# A minibinder against the copper resistance protein NlpE

The target is NlpE from Uruburuella suis, possibly a single domain of it: MFKFPALAAACLLAACTAAPAATGAPQADIAQADMAAPAWAGTYAGTLPCADCEGIQIRLTLQPDLHYTLSQTYLRAGGNRSASVNGQFYWTDEGQTVQLDNYADARQFQIGPGFAQAFRLDGSPSGNDARYRLQKIH

The starting binder has 92 residues: SIKSIDFDPDEVSVKGNLLYVTFYVTKKSGTVLKVRVMYNKKTGKFAIQAFLLNGEVYELTKEEFKEFKKELEKEREFIEKMFDELKERQKQ

Computed backbone of the complex, before any changes:
């Protein structure tokens, strides 16, 4: 077992050429490329309106295995407050809307090319309101 | 097309207004898919996680997905009854 599996074995091999895949198997690199992550997978970020604070910085990470992380920072003059939750997400509306599980209060996001449109806290869609649009950052 | 959907009694739970259930979907071809579904009692909506064939994500056609949702709607009364029973157990 290599402590440095991708990099040590391939360090010389491929520091640059094994495309940092230092696995002992070239087919693993090809298989990984063929199984590229879904377009919706990644991290979405933005700042949402807040009635009793200056804004809510939000990051939503959607993983290919259908897990998410939702991180929020409430921007407050007396000191920011942050929270993070993890869970699994589900699809509604023919696969265009993500609904998070109970750990994130079943919050919903409409997924589009490079963005996630957060629903309002009352559960209604936000349409094209730019204040509720999260941009995909990676 | 879909031959049947069958509830898995070992993979069911309720949290707040959300019921999580697993179904096995048998296609007329004999293919069996596993799917995890969330029912939201507050909105009355179903949400679907993924369809799995032997542990790997299986992509349904748009027509197959629509057929599945139609079959899932036939299970609504059963699902709502199950939600109520599980919530009652949680009060103990």
């Amino acid at each position: 077992m290599f402590k440095f599996p991708a990099l040590a074995a391939a360090c010389l091999l491929a520091a640059c050429t094994a495309a940092p895949a230092a696995t002992g198997a070239p087919q693993a690199d090809i298989a990984q490329a063929d199984m590229a992550a879904p377009a919706w997978a990644g991290t979405y970020a933005g700042t949402l309106p807040c009635a009793d604070c200056e804004g809510i910085q939000i990051r939503l990470t959607l993983q290919p295995d259908l897990h998410y992380t939702l991180s929020q920072t409430y921007l407050r003059a007396g000191g920011n407050r942050s929270a993070s939750v993890n869970g699994q997400f589900y699809w509604t509306d023919e696969g265009q809307t993500v609904q998070l599980d109970n750990y994130a209060d079943a919050r919903q996001f409409q997924i589009g090319p490079g963005f996630a449109q957060a629903f309002r806290l009352d559960g209604s869609p936000s349409g094209n309101d730019a204040r509720y649009r999260l941009q995909k950052i990676h | 097309s879909i031959k049947s959907i069958d509830f898995d009694p070992d993979e069911v739970s309720v949290k707040g207004n959300l019921l999580y259930v697993t179904f096995y979907v048998t296609k007329k071809s004999g293919t069996v898919l596993k799917v995890r579904v969330m029912y939201n009692k507050k909105t009355g909506k179903f949400a679907i996680q993924a369809f799995l064939l032997n542990g790997e994500v299986y992509e349904l056609t748009k027509e197959e997905f629509k057929e599945f949702k139609k079959e899932l709607e036939k299970e609504r009364e059963f699902i709502e009854k199950m939600f109520d029973e599980l919530k009652e157990r949680q009060k103990q």

The site centers on the target strand running from Q88 to W91, with a neighboring loop containing D101 and N102. The binder's fifth strand lies alongside, and its I48 makes a backbone hydrogen bond with target W91. Binder Y20, R36, M38, A47 and Q49 gather around target Y90, while binder K15, L18 and Y20 meet target N102.

All structures here are models of the complex, and all outcomes are predictions drawn from them, not measurements. Each variant alters the current lead, initially the starting binder, and is compared with it.

## 1. K15S and F46E

With K15S and F46E, the modelled interface improves. On binder strand 2, serine keeps the lysine's contact with target N102. On strand 5, phenylalanine only grazed target W91 and T92, whereas E46 makes a backbone hydrogen bond to T92. That bond needs no particular side chain and may reflect a shift in the binder's position, which also parts binder M38 from target D101. This variant becomes the current lead.

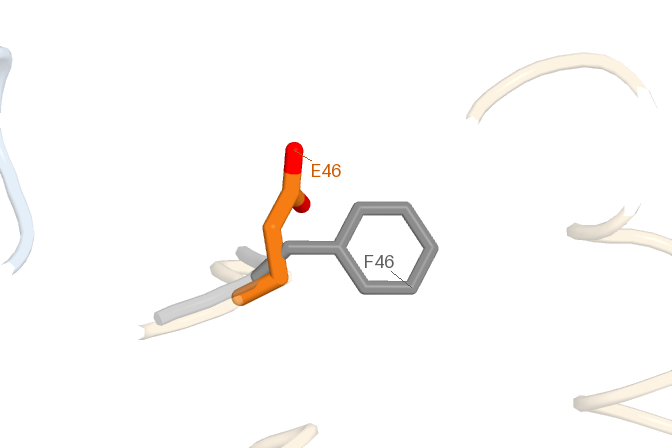
F46E, with the old binder overlaid on the new pose and no target residue near enough to draw; close-ups show old side chains gray, new ones orange and target residues blue. Here and below, any dashes link polar atoms that lie close in one sampled model; the text follows the consensus of the predictions, so the two can differ.

## 2. Y20L, V57E and F65M

Combining Y20L, V57E and F65M is computed to be strongly unfavorable, and no reliable complex emerges. Y20, on strand 3, lay against target Y90 and D101 and hydrogen-bonded to N102, including its backbone. Leucine has neither ring nor hydroxyl, making it the likeliest cause, since binder V57 and F65 had no consistent target contact.

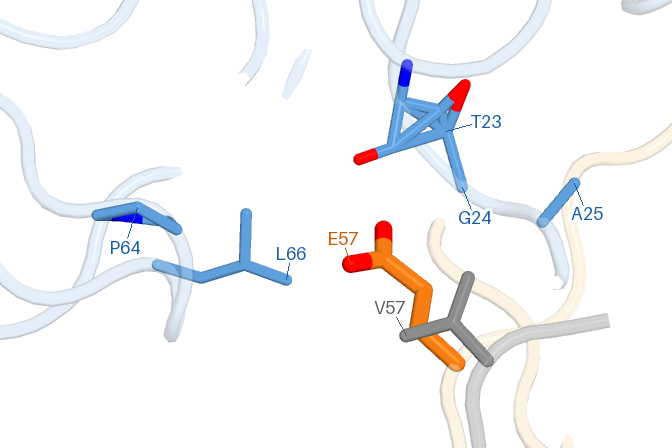
V57E overlaid on the earlier pose, near target T23, G24, A25, P64 and L66.

## 3. K45E and A47I

K45E and A47I come out far behind in the prediction, with no dependable binding geometry. Both lie on strand 5. K45 formed a salt bridge with target D93 and a hydrogen bond with Q108, and glutamate would probably repel that aspartate. A47 rested against target Y90, where branched isoleucine may not fit.

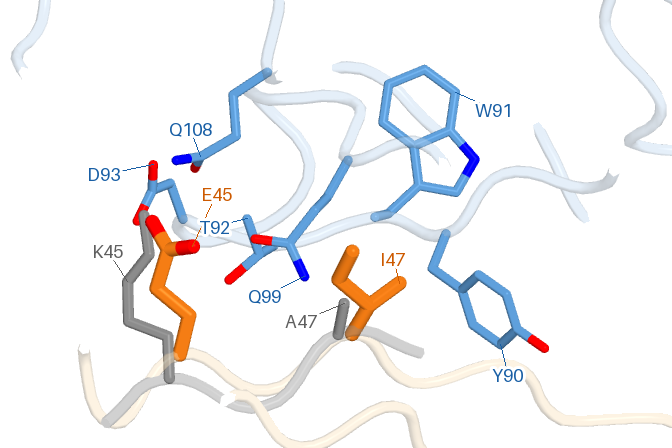
K45E and A47I overlaid on the earlier pose, near target Y90, T92, D93 and Q108.

## 4. F51D and F65K

F51D with F65K is expected to hurt greatly, leaving the binder's placement uncertain. Neither phenylalanine, on strand 5 or in the helix, consistently touched the target, so lost contacts offer no explanation. Exchanging hydrophobic rings for charges may disturb the binder's own fold.

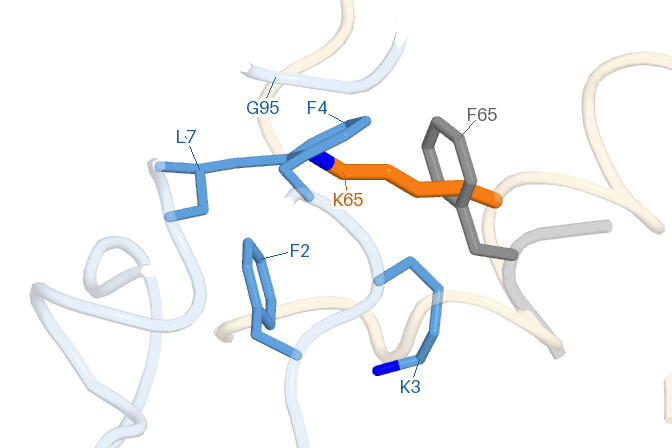
F65K overlaid on the earlier pose, near target F2, K3, F4, L7 and G95.

## 5. E46F, K69R and F83Y

Predicted affinity increases sharply with E46F, K69R and F83Y. The restored F46 gives up the backbone bond to target T92 and again just brushes W91 and T92. In the helix, R69 reaches target D93, which lysine did not, perhaps because its broad, positive guanidinium suits an acidic loop. Y83 stays off the interface, as F83 did.

The binder adopts a different pose, in which its F65 lies against target W91, T92 and D93. No single change can be credited, and all are carried into the new current lead.

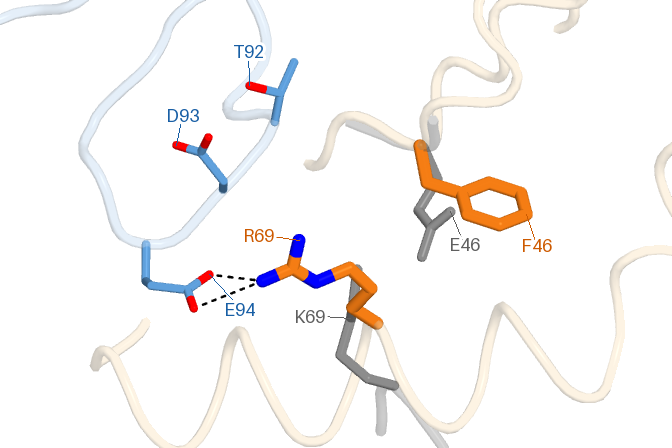
E46F and K69R beside target T92, D93 and E94.

## 6. F46W and A47M

The modelled interface deteriorates severely under F46W and A47M, and no convincing complex forms. F46 was peripheral, but A47 sat against target Y90 and T92. A long methionine there could push the paired strands apart, although the bulkier tryptophan may contribute.

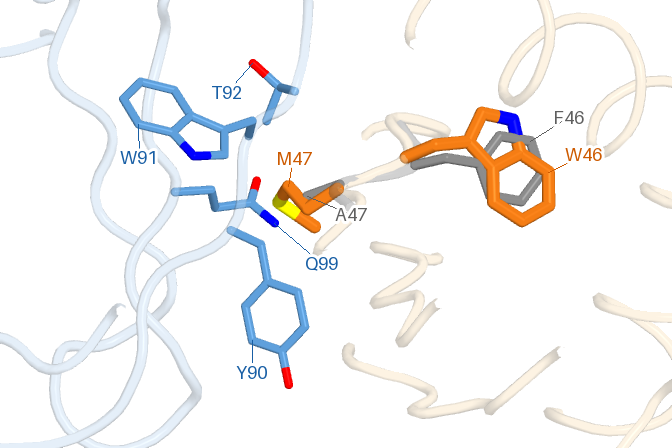
A47M and F46W overlaid on the earlier pose, near target Y90, W91, T92 and Q99.

## 7. V37G and F65I

V37G with F65I comes out behind in the prediction. Position 37, on strand 4, only skims target Y90 either way, though glycine may loosen the strand. I65 touches target E94 in place of the ring's contacts with W91, T92 and D93.

As the binder moves, its R69 gains backbone hydrogen bonds to target W91 and D93. However, binder M38 leaves target Q99 and D101, and binder Q49 loses its bond to the backbone of target F89. The losses apparently outweigh the gains.

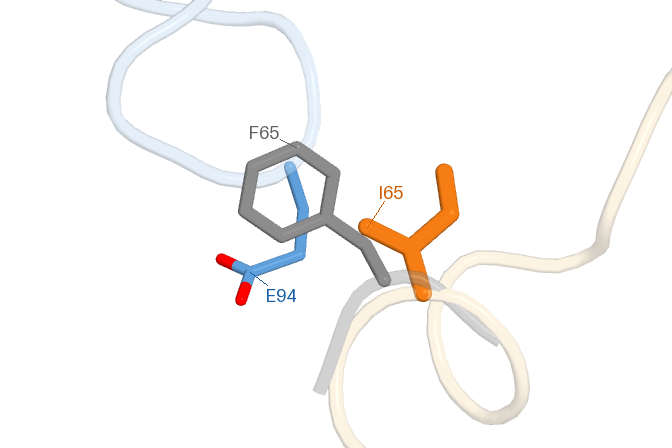
F65I beside target E94, with the old binder overlaid on the new pose.

## 8. S15K and V57A

S15K and V57A leave predicted affinity essentially unchanged. Lysine still touches target N102 but lacks the serine's hydrogen bond. In a binder loop, alanine keeps the valine's contact with target L66 and loses D65, while a shift separates binder L18 from target D101. These contacts seem dispensable, and the current lead stays.

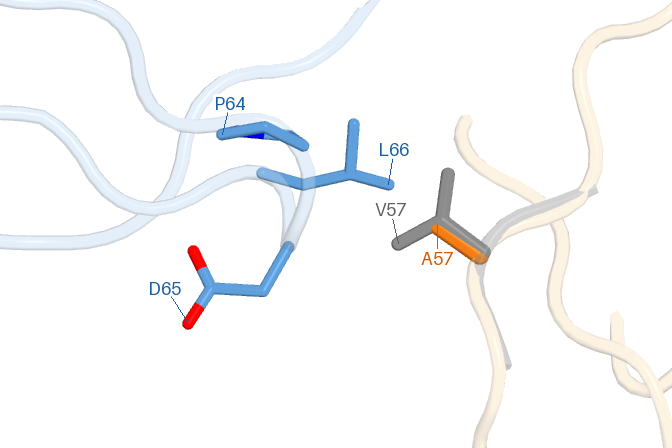
V57A near target P64, D65 and L66, with the old binder overlaid on the new pose.

## 9. L18K, Q49M and K66R

Predicted affinity decreases steeply with L18K, Q49M and K66R, which yield no trustworthy pose. Q49 lay against target L66 and Y90 and hydrogen-bonded to Q88 and the F89 backbone, bonds that methionine cannot reproduce. Lysine also puts a charge where L18 covered target D101, N102 and A106. The conservative change at binder K66, beside target E94, seems less suspect.

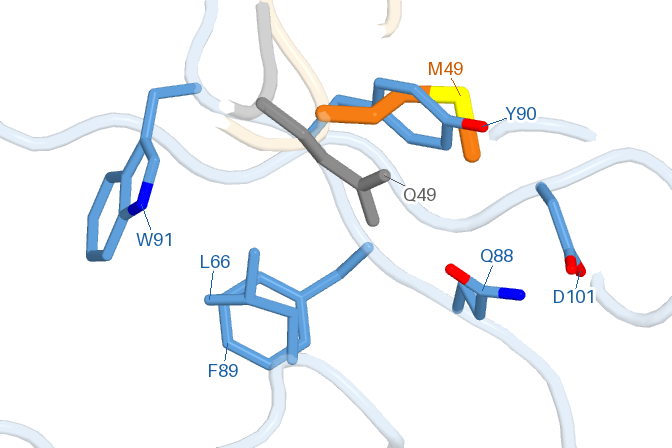
Q49M overlaid on the earlier pose, near target L66, Q88, F89 and Y90.

## 10. Y20F, V57Y and F65T

Y20F, V57Y and F65T are computed to be highly unfavorable. In a different pose, F20 touches target Y90, D101, N102 and A106 but, lacking the hydroxyl, makes no hydrogen bonds to N102. Y57 retains contact with target D65 and L66, while the small T65 loses the ring's hold on target W91, T92 and D93. Either loss could explain the result.

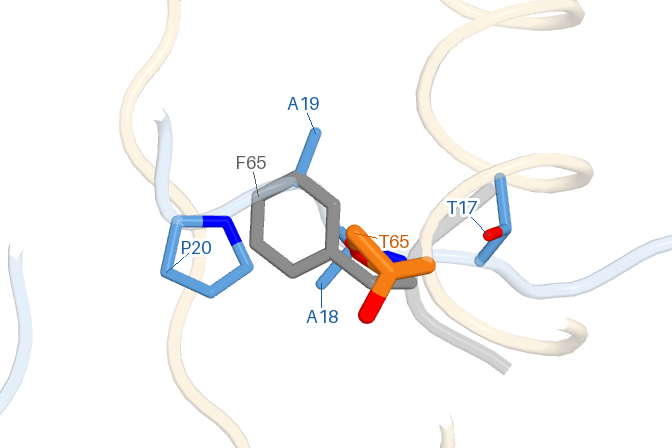
F65T near target T17, A18, A19 and P20, with the old binder overlaid on the new pose.

## 11. R36V and A47I

R36V with A47I falls far behind in the prediction, and the binder finds no well-defined position. R36, on strand 4, made only glancing contact with target Y90 in the current lead. Suspicion therefore falls on isoleucine crowding target Y90 and T92, especially given variant 3.

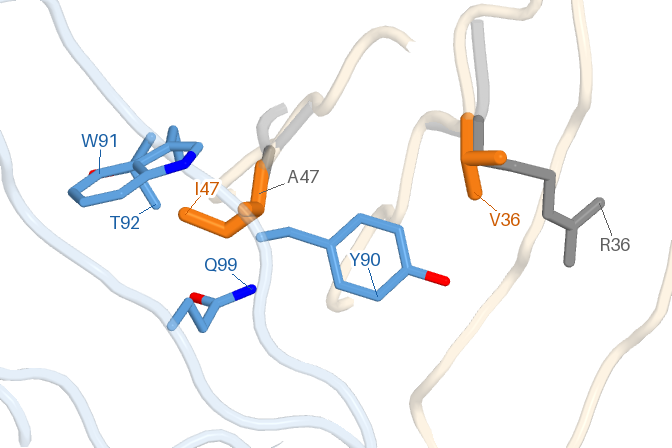
A47I and R36V overlaid on the earlier pose, near target Y90, W91, T92 and Q99.

## 12. Y20H and A47Q

Y20H and A47Q are expected to hurt badly, with no credible complex modelled. Histidine can hydrogen-bond but may be too short to reach target N102 as tyrosine did. Glutamine enlarges position 47 beside target Y90 and T92, suggesting that polar bulk fits no better than hydrophobic bulk.

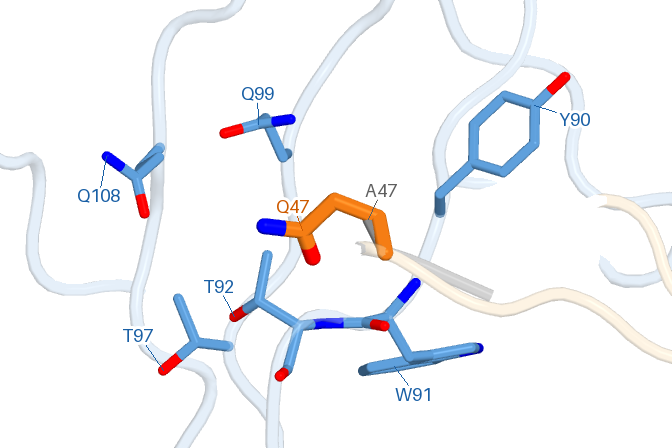
A47Q overlaid on the earlier pose, near target Y90, W91, T92 and Q99.

## 13. L18F and K62R

L18F and K62R come out level in the prediction. F18 keeps target N102 and A106 but loses D101. In the helix, R62 turns a simple contact with target E94 into a salt bridge, and as the binder shifts, its K45 pairs with target D93. Binder A47 and F65 lose target T92 and D93 respectively, possibly offsetting those gains. The current lead is retained.

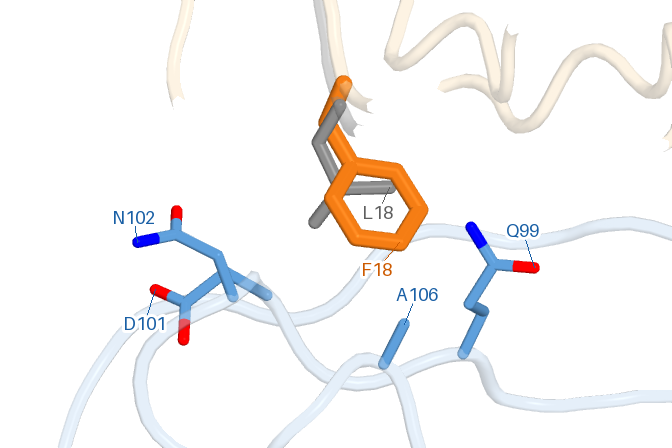
L18F beside target Q99, D101, N102 and A106.

## 14. L18M, F51W and K66M

The modelled interface is about as good with L18M, F51W and K66M, and the current lead stands. M18 holds target N102 and A106 without D101, W51 keeps the phenylalanine's contact with target L66, and binder M66 still meets target E94. The binder slides, gaining contact between its I5 and target M1 and F2 while loosening around T92, D93 and N102. These substitutions appear tolerated together.

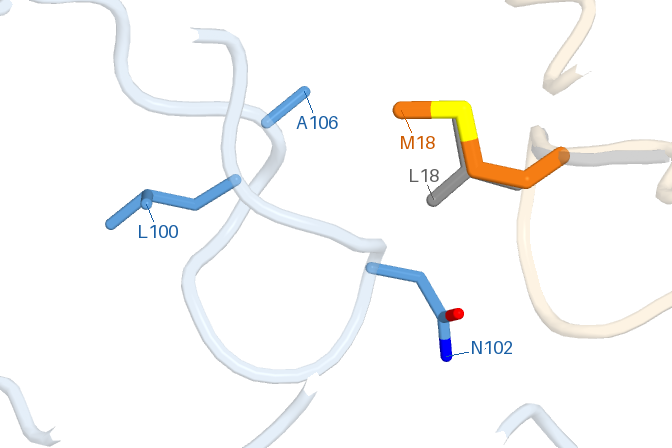
L18M near target L100, N102 and A106, with the old binder overlaid on the new pose.

## 15. E59Q and F65L

With E59Q and F65L, predicted affinity decreases substantially. Loop residue E59 only grazed target P38 and W40, and glutamine still grazes W40. L65 trades the ring's contacts with target W91, T92 and D93 for E94, as isoleucine did. This suggests that a flat aromatic face matters beyond hydrophobicity alone.

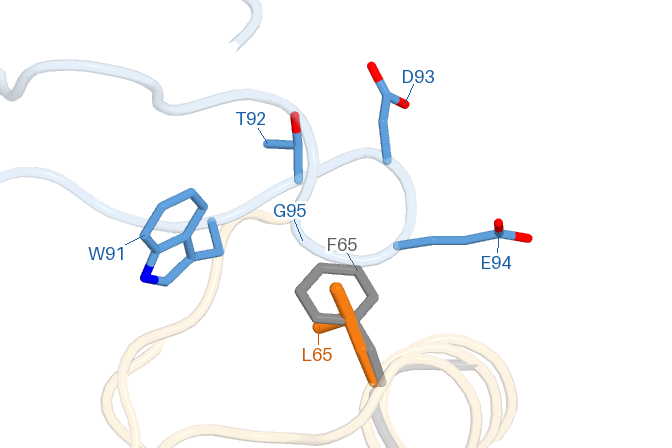
F65L near target W91, T92, D93, E94 and G95, with the old binder overlaid on the new pose.

## 16. F46L, V57Y and K66Y

The modelled interface deteriorates markedly with F46L, V57Y and K66Y. L46 loses the ring's faint contact with target W91 and T92. Y57 keeps target L66 and exchanges D65 for Y90, while binder Y66 remains against target E94. The added bulk may displace the binder, whose L18 and Y20 leave target D101 and whose S15 stops resting against N102.

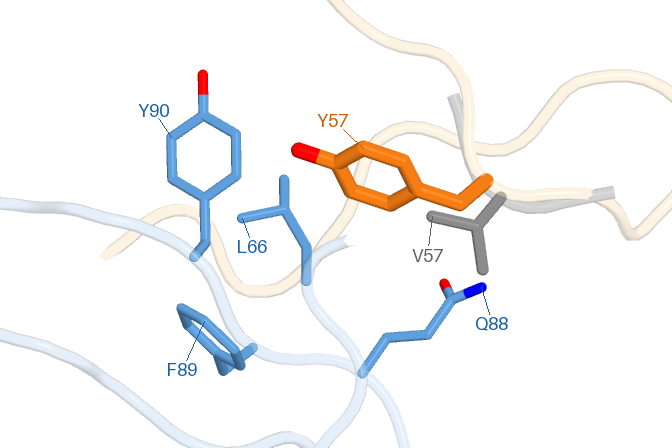
V57Y near target L66, Q88, F89 and Y90, with the old binder overlaid on the new pose.

## 17. R69K and F78R

R69K with F78R is computed to be very unfavorable. Lysine keeps the charge but loses the arginine's contact with target D93. The binder moves, and although its K45 gains a salt bridge to D93, its A47 and F65 lose target T92, and F65 also leaves D93. Helix position 78 is off the interface in both designs, so arginine there could act indirectly through the fold.

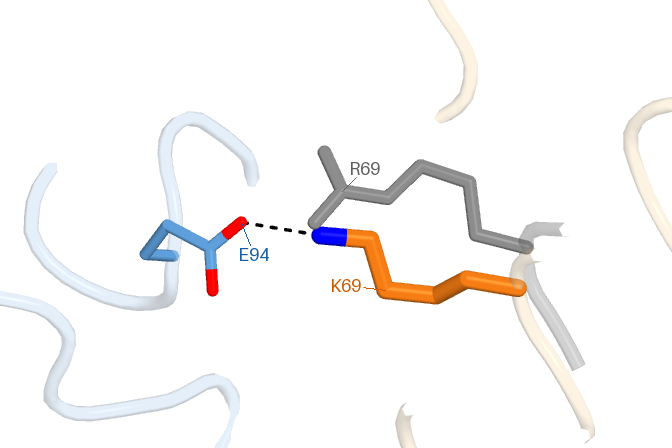
R69K near target E94, with the old binder overlaid on the new pose.

## What the predictions favor

The best design is variant 5, which carries K15S, K69R and F83Y and is predicted, with a confidently modelled interface, to bind far better than the start: SIKSIDFDPDEVSVSGNLLYVTFYVTKKSGTVLKVRVMYNKKTGKFAIQAFLLNGEVYELTKEEFKEFRKELEKEREFIEKMYDELKERQKQ

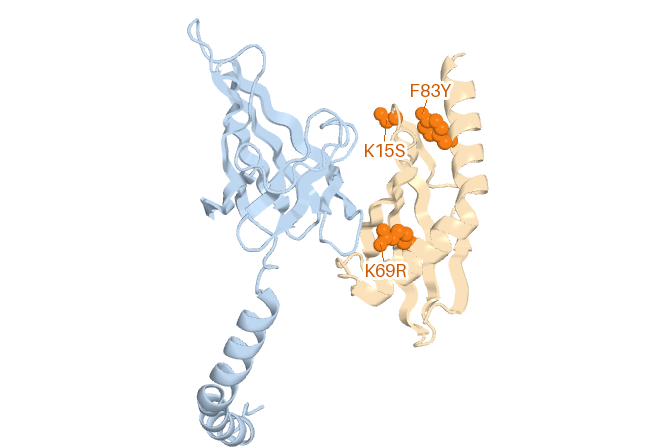
The final complex, with the target pale blue, the binder pale orange and side chains differing from the start as orange spheres.

Because changes came in groups, these preferences are inferences. The predictions favor a binder strand paired with target W91 through I48, flanked by a small alanine at 47 and a hydrogen-bonding glutamine at 49. They favor tyrosine at binder position 20, spanning target Y90 and N102, with M38 also covering Y90. Along the target's W91 to E94 stretch, they favor phenylalanine at binder position 65, arginine at 69 and a positive side chain at 45.

There is more freedom at binder position 18, which accepts several hydrophobic residues, and some at 15, 51, 62 and 66. Position 57 seems best kept small. The predictions argue against enlarging A47, removing the hydrogen-bonding groups of Y20 or Q49, giving up the F65 ring, placing an acid opposite target D93, and swapping the binder's phenylalanines for charged residues in the helix, even away from the interface.